Interviewer: The target is a toprim domain-containing protein from Sphingobacteriaceae: MKVIIAEKPSVGREIAKVFGATTKHDGYMEGEGYTFTWAFGHLLQLAAPQEYGYHGWSVQNLPMLPPKFKLCLRKKDGKDDPGARKQLDIIRKLFDEATEIIVATDAGREGELIFRYIYYFLKCKKPFK

The starting minibinder is: QLSPNEEMEEIFPEVLEEALQMYQDKEKEVKEKGLSDSALIRFSQRLWMSLPSMIADGLEARR

Predicted complex (target, then binder):
């Protein structure tokens, strides 16, 4: 199964129609040996300082020197965005089933970062183009 | 939009490590400058907020 990922639903659905992948599911479309999924812009973000145990911006907490950067689900009203969690779970399952991933996010800085965050966070090892 | 011709390389872990090193170096350096507490906090906050841009710059540099 070839999985195509776009940066947003409108782009993913548009490309899916062109390729005859018209079977709709929650968070993806499939058909003709292709599966099309998407992000909603960023689903993941860099973890804020409190995720490393730094509580508050005070001189006592400086320098903040995490041993590595962590990614986390984007926040909505200070909490994990449940829509982002749901779509990331869908992408995880599709990436696990894929034989290859086709990156159809915008070629600019933002589009590439959206994909790189997801691929890295999911610890995906599938080939991508 | 689809670019099926060439398999891409996973370079992102390397880009993250480079960004982390740059961040740590700057954060350690600024502490040694003798800034007031409030100036140090403002600098460190701004540096932290720039991390996505630092990472994106690292990706662009490898194109």

Designer: All structures and binding effects here are computed predictions, not measurements.

Interviewer: The binder's Lys28 rests against target Leu65. With methionine in its place, would binding get stronger?

Designer: No, predicted binding stays about the same. Methionine keeps Leu65 and adds target Pro63, so the lysine's charge seems dispensable.

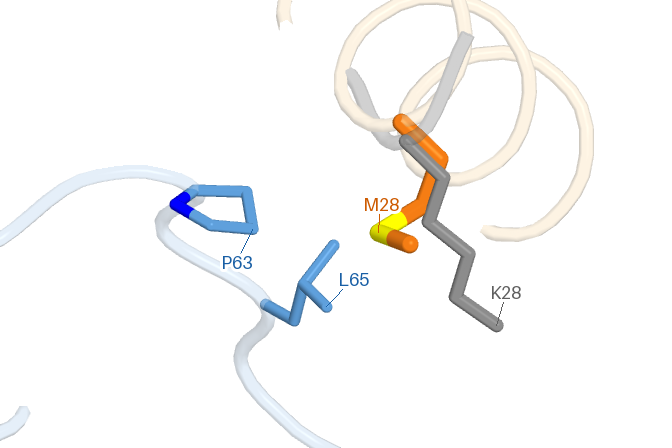
Methionine in place of Lys28 near Pro63 and Leu65, with the old side chain gray, the new orange and target residues blue. Each close-up shows one of several predicted models, with close polar atoms joined by dashes; only those that persist from model to model count as bonds in the text.

Interviewer: Phe12 lies against target Arg116, Tyr117 and Tyr120. With threonine there, does the variant bind less or more avidly?

Designer: Far less avidly, the prediction says. Threonine finds no steady contact, the binder shifts, and its Glu10 loses a salt bridge to Arg116. Threonine is probably too small and polar for this aromatic patch.

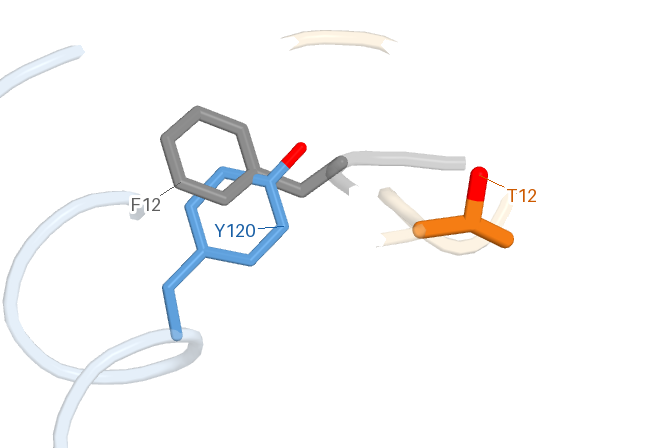
Threonine in place of Phe12, with target Tyr120.

Interviewer: Gln24 touches target Leu65 and hydrogen-bonds to the backbone of Pro66. What happens with leucine there?

Designer: Predicted binding stays level. Leucine keeps the Leu65 contact, and the lost hydrogen bond apparently matters little.

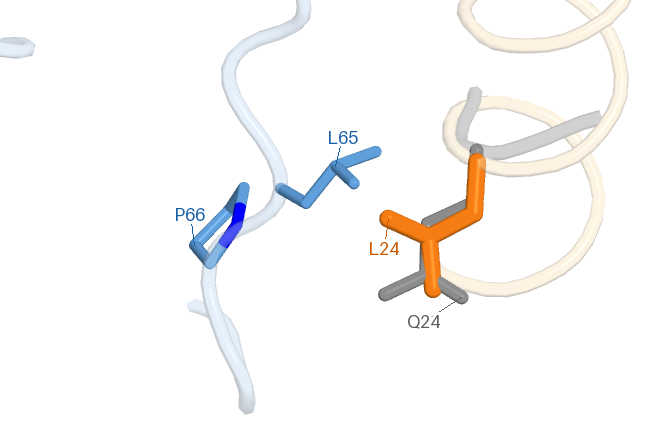
Leucine in place of Gln24, with target Leu65 and Pro66.

Interviewer: Gln1 has no steady partner, Ser3 grazes target Lys129, and Arg63 forms a salt bridge with target Glu112. What is your estimate for tryptophan, tyrosine and leucine in their respective places?

Designer: Binding is preserved, by this estimate. Tryptophan reaches target Ile4, Ile15, Ile102 and Ala104, tyrosine brushes Tyr34, and leucine touches Glu112 without the bridge. Gains and losses may cancel, or the flexible ends may count for little.

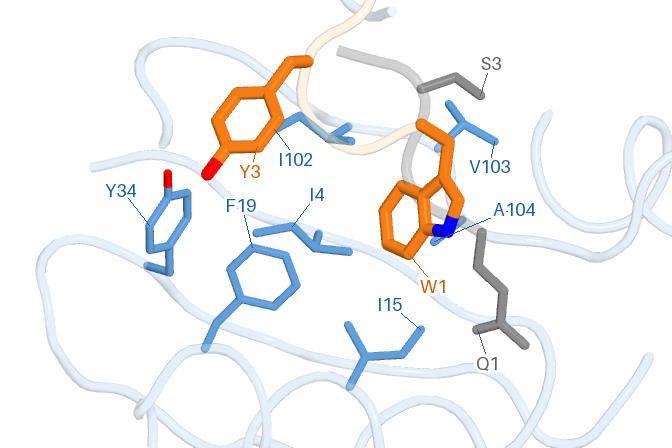
Tryptophan and tyrosine in place of Gln1 and Ser3, with target Ile4, Ile15, Tyr34 and Ile102.

Interviewer: Asp37 touches target Val59, Ile41 meets Trp57 and Ser58, and Glu60 bridges to Arg109. Should I expect a boost from glutamate in place of Asp37 and tyrosines in place of the other two?

Designer: No, expect a steep decline. Val59 and Trp57 stay in contact, but Ser58 and the salt bridge are lost. Either loss could contribute; the swaps cannot be judged separately.

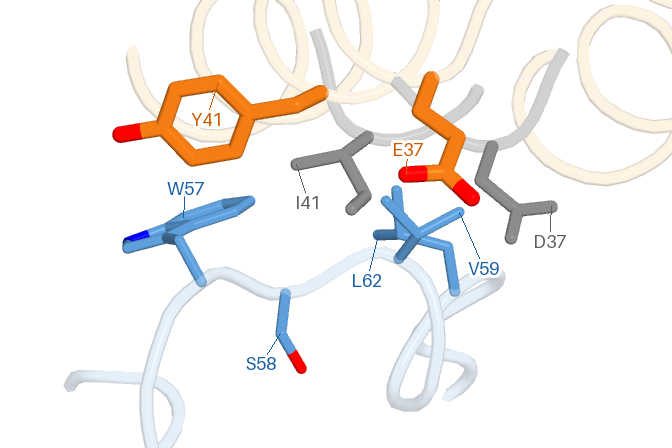
Tyrosine in place of Ile41 and glutamate in place of Asp37, with target Trp57, Ser58 and Val59.

Interviewer: Leu51, in the second helix, sits against target Phe69. Weaker or stronger with histidine?

Designer: Much weaker, as modelled, with no reliable bound arrangement. Burying a polar ring against this hydrophobic surface is probably costly.

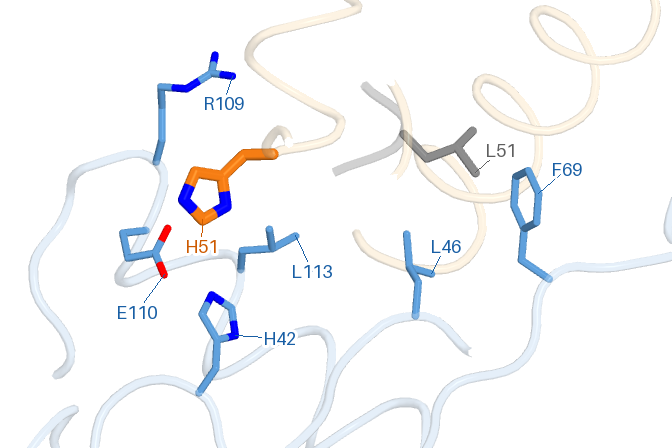
Histidine in place of Leu51, overlaid on the earlier pose with target Leu46 and Phe69.

Interviewer: Phe12 meets target Arg116, Tyr117 and Tyr120, while Leu20 and Leu51 touch Phe69. With isoleucine in place of Phe12, arginine in place of Leu20 and valine in place of Leu51, would binding strengthen?

Designer: Yes, it is predicted to, and this becomes the running best. The binder shifts: Ile12 contacts target Phe69 and Tyr120, Arg20 hydrogen-bonds to the backbone of Leu65 and Pro66, and Val51 meets Leu46 and Phe69. The binder's Pro4 also settles against target Tyr119 and Phe128. The new seating may fit better, but no single swap earns the credit.

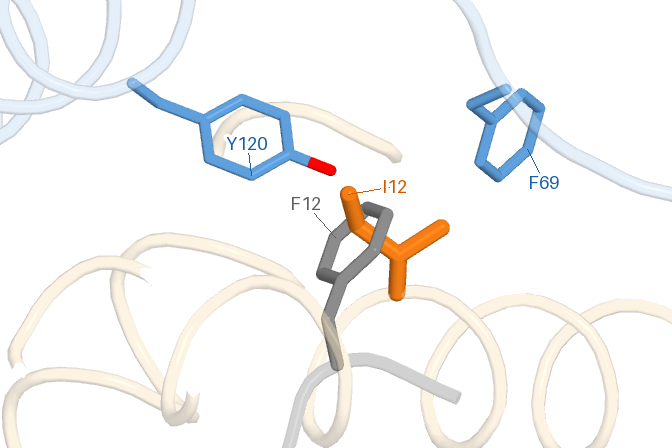
Isoleucine in place of Phe12, with target Phe69 and Tyr120.

Interviewer: Leu16 now touches target Leu65, Pro67 and Phe69; Ile41 still meets Trp57 and Ser58, and Glu60 pairs with Arg109. With tryptophan in place of Leu16 and arginines in place of the other two, is binding less or more avid?

Designer: Less avid, by prediction. Tryptophan contacts target Leu46, Pro66 and Phe69, while Arg41 keeps only Trp57. Arg60 puts a positive charge beside target Arg109, and that repulsion plausibly contributes.

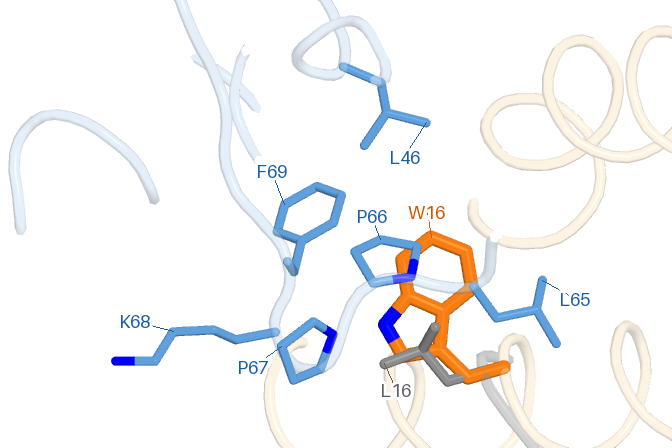
Tryptophan in place of Leu16, with target Leu46, Pro66 and Phe69.

Interviewer: Val51 touches target Leu46 and Phe69. What happens with methionine?

Designer: Binding probably stays level in the model. Methionine gives up Leu46 but keeps Phe69, and as another hydrophobic residue it seems an even trade.

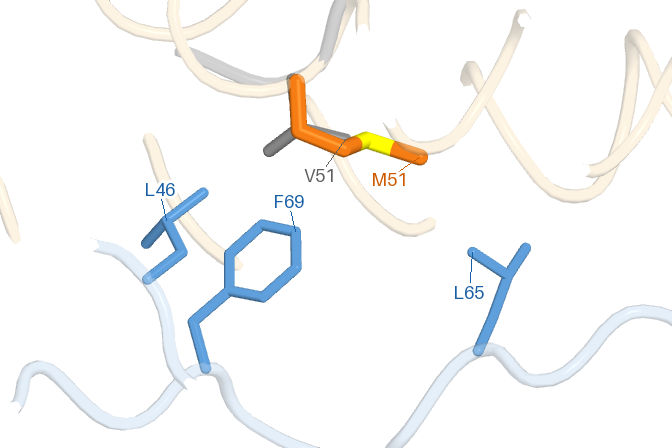
Methionine in place of Val51, with target Leu46 and Phe69.

Interviewer: Pro4 touches target Tyr119 and Phe128, with a backbone hydrogen bond to Arg116. Leu16 meets Leu65, Pro67 and Phe69, and Leu59 leans on Arg116. Your estimate for glutamine, methionine and alanine in their respective places?

Designer: Binding weakens sharply, by this estimate, and no trustworthy pose emerges. Losing proline's ring and shortening Leu59 may remove too much nonpolar contact, though the blame cannot be apportioned.

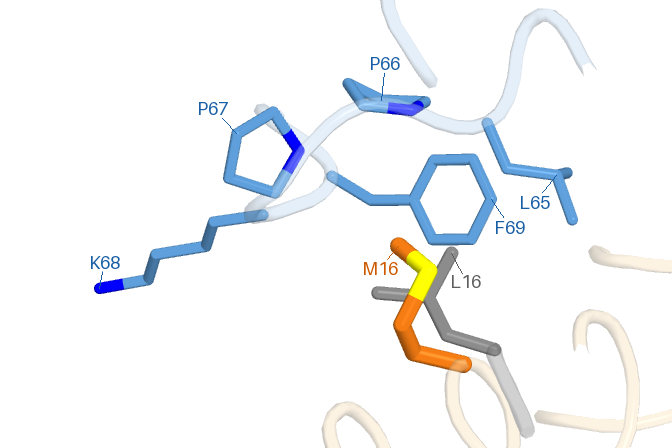
Methionine in place of Leu16, with target Leu65, Pro67 and Phe69.

Interviewer: Glu7 bridges to target Arg116, Ala19 touches Leu65, and Arg63 bridges to Glu112. Should I expect a boost from tyrosine, isoleucine and asparagine, respectively?

Designer: No, expect a decline. Isoleucine adds target Phe69, but both salt bridges go, as do the backbone bonds made by the binder's Arg20. Those polar losses together may outweigh the added contact.

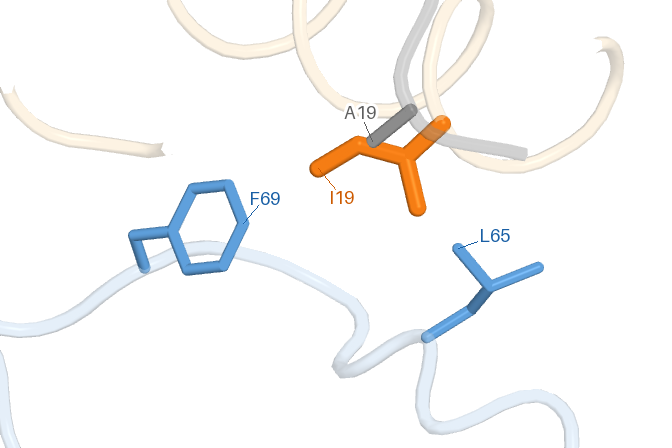
Isoleucine in place of Ala19, with target Leu65 and Phe69.

Interviewer: Gln45 lies against target Trp57. Weaker or stronger with phenylalanine?

Designer: Neither, as predicted. Phenylalanine touches the same tryptophan, and an aromatic partner seems to offer no advantage here.

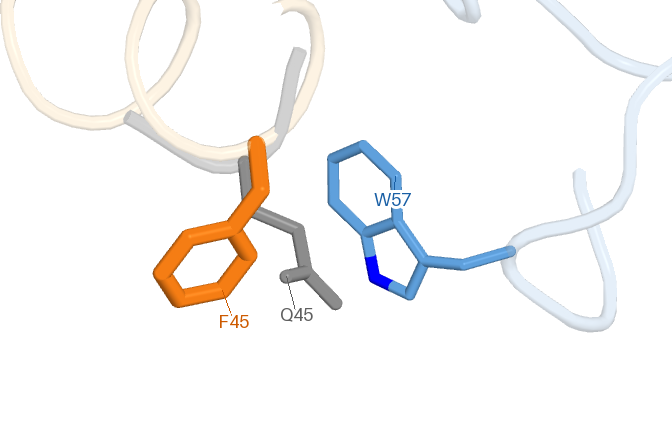
Phenylalanine in place of Gln45, with target Trp57.

Interviewer: Trp48 contacts target Pro49, Tyr52, Trp57, Met64, Leu65, Pro66 and Phe69, and hydrogen-bonds to Met64's backbone. Would methionine there strengthen binding?

Designer: No, predicted binding weakens instead. Methionine keeps only the prolines. It probably cannot fill the pocket as the broad indole does, and it lacks the ring NH for hydrogen bonding.

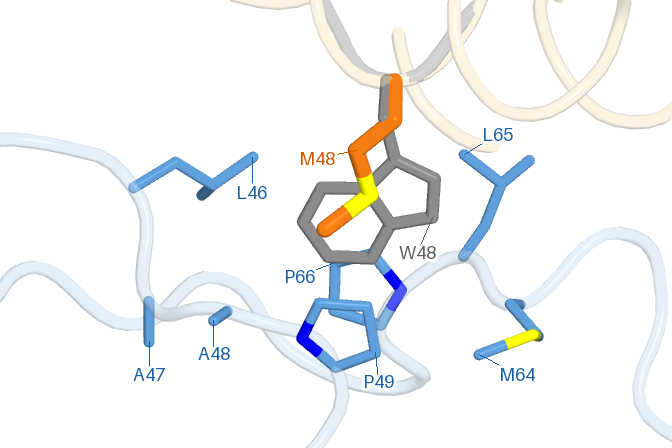
Methionine in place of Trp48, with target Pro49, Met64 and Pro66.

Interviewer: Leu59 leans on target Arg116. Does the tyrosine variant bind less or more avidly than the running best?

Designer: Less avidly, in the model. Tyrosine still touches Arg116, but the binder's Pro4 loses its backbone bond to that arginine. The contacts do not clearly explain the drop.

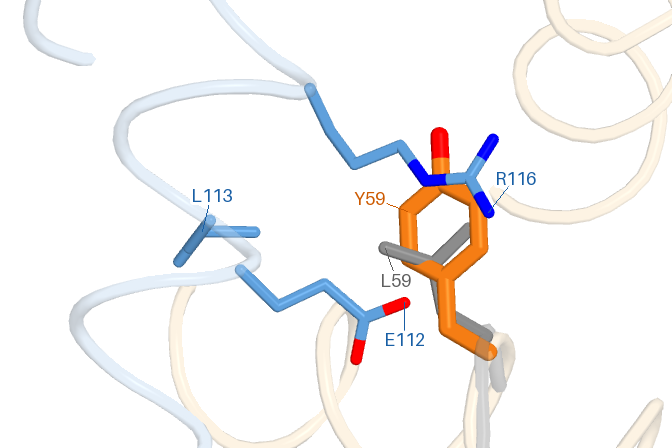
Tyrosine in place of Leu59, with target Glu112, Leu113 and Arg116.

Interviewer: And what happens with lysine in place of that same Leu59?

Designer: Predicted binding deteriorates badly. Lysine touches target Leu113 and bridges to Glu112, but sits close to the positive Arg116, and the binder's Ser53 and Glu60 lose their bonds to target Arg109. The new charge probably disrupts more than its salt bridge repays.

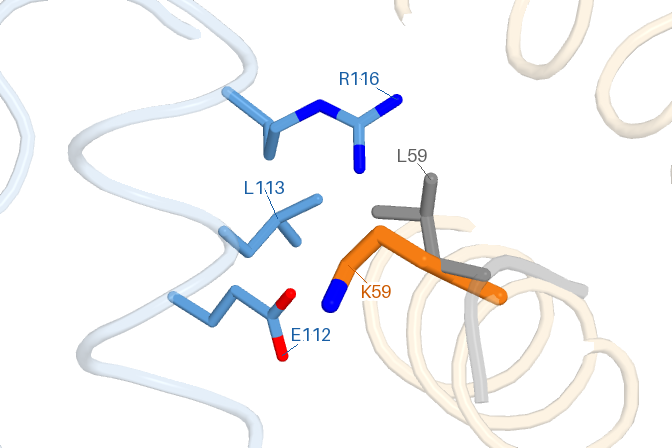
Lysine in place of Leu59, with target Glu112, Leu113 and Arg116.

Interviewer: Leu40 touches target Leu62, Ala56 touches Arg109, and Leu59 touches Arg116. Your estimate for valine, leucine and phenylalanine, respectively?

Designer: Binding is preserved, by this estimate. All keep their partners, and Leu56 adds target Glu112 and Leu113, perhaps offsetting the bonds that the binder's Pro4 and Glu7 lose to Arg116. In this company, at least, position 59 tolerates a nonpolar ring.

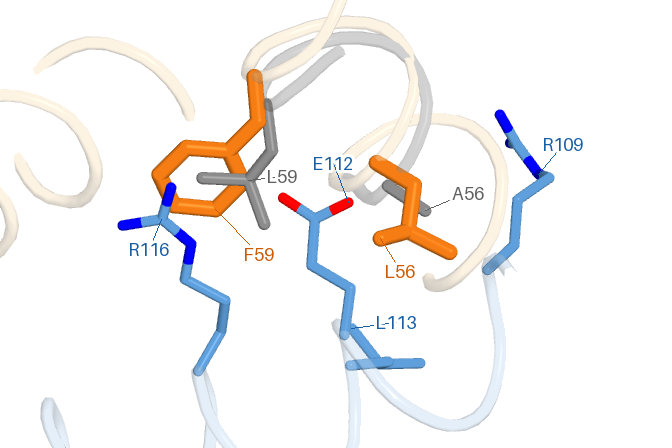
Leucine in place of Ala56 and phenylalanine in place of Leu59, with target Arg109, Glu112, Leu113 and Arg116.

Interviewer: Val51 sits against target Leu46 and Phe69. Should I expect a boost from phenylalanine?

Designer: Yes, a boost is predicted, and this becomes the running best. The ring contacts Phe69 alone, while the binder's Ile12, Val15 and Leu16 gain target Lys68, Phe69 and Pro66, respectively. Arg20 loses its backbone bonds, so the likely benefit is a snugger hydrophobic cluster around Phe69.

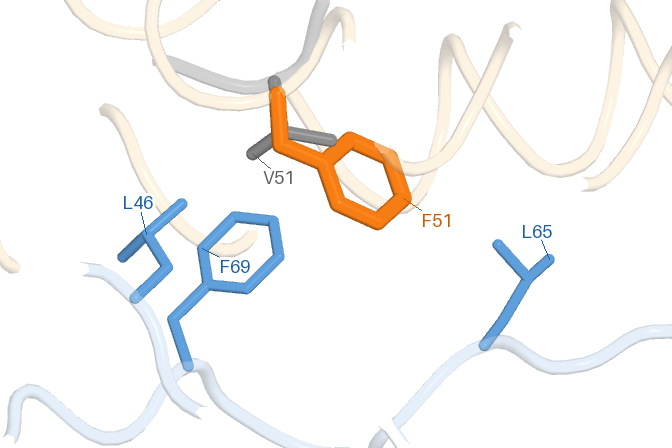
Phenylalanine in place of Val51, with target Leu46 and Phe69.

Interviewer: Asn5 touches target Tyr119 and Tyr120 and hydrogen-bonds to Cys124's backbone. Weaker or stronger with leucine?

Designer: Neither, by prediction. Leucine keeps both tyrosines and adds target Lys123, which may compensate for the hydrogen bond.

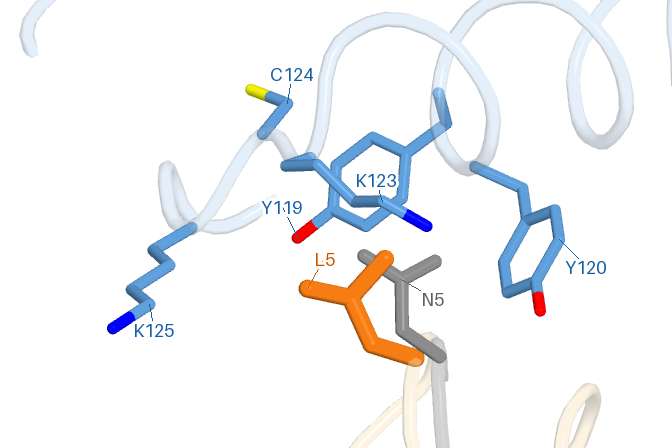
Leucine in place of Asn5, with target Tyr119, Tyr120, Lys123 and Cys124.

Interviewer: Ser53 hydrogen-bonds to target Arg109 and Glu60 bridges to it, while Arg63 bridges to Glu112 but lies near Arg116. With lysine, glutamine and glutamate in their respective places, would binding strengthen?

Designer: No, predicted binding stays about the same. Gln60 still touches Arg109, but both bridges vanish, and Lys53 and Glu63 face like charges in Arg109 and Glu112. The contacts do not explain this tolerance.

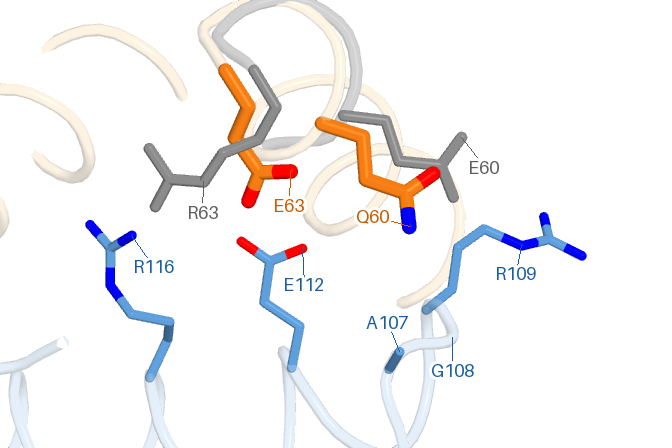
Glutamine in place of Glu60 and glutamate in place of Arg63, with target Arg109, Glu112 and Arg116.

Interviewer: Which design comes out best overall?

Designer: The one with isoleucine in place of Phe12, arginine in place of Leu20 and phenylalanine in place of the original Leu51. It is confidently modelled and predicted to bind better than the start: QLSPNEEMEEIIPEVLEEARQMYQDKEKEVKEKGLSDSALIRFSQRLWMSFPSMIADGLEARR

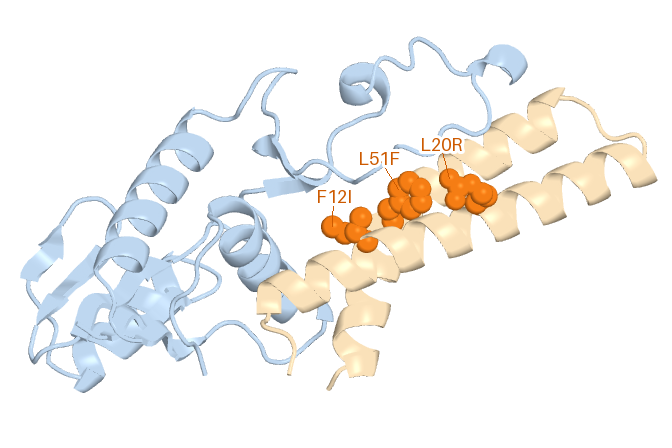
The final complex, with the target pale blue, the binder pale orange and changed side chains as orange spheres.

Interviewer: What does this target want from a binder?

Designer: The predictions favor hydrophobic cover for the target's loop around Phe69. At binder position 51, phenylalanine does best, valine and methionine are workable, and histidine fares poorly. Position 12 seems to need isoleucine or phenylalanine to reach target Tyr120, with Val15 and Leu16 completing the cluster. Position 48 favors tryptophan, filling the pocket lined by target Pro49, Tyr52, Trp57, Met64 and Pro66.

Beside target Arg116, position 59 favors a nonpolar residue such as leucine over tyrosine and especially lysine. The binder's Glu7, Asp57 and Glu60 complement target Arg116 and Arg109, but salt bridges look less decisive, since those at 60 and 63 can be lost in one combination without predicted cost. Extra hydrophobicity at binder positions 5, 24, 28 or 45 brings no predicted gain. Above all, the predictions argue against polar side chains at 12 and 51, shrinking Trp48, and a positive charge at 59.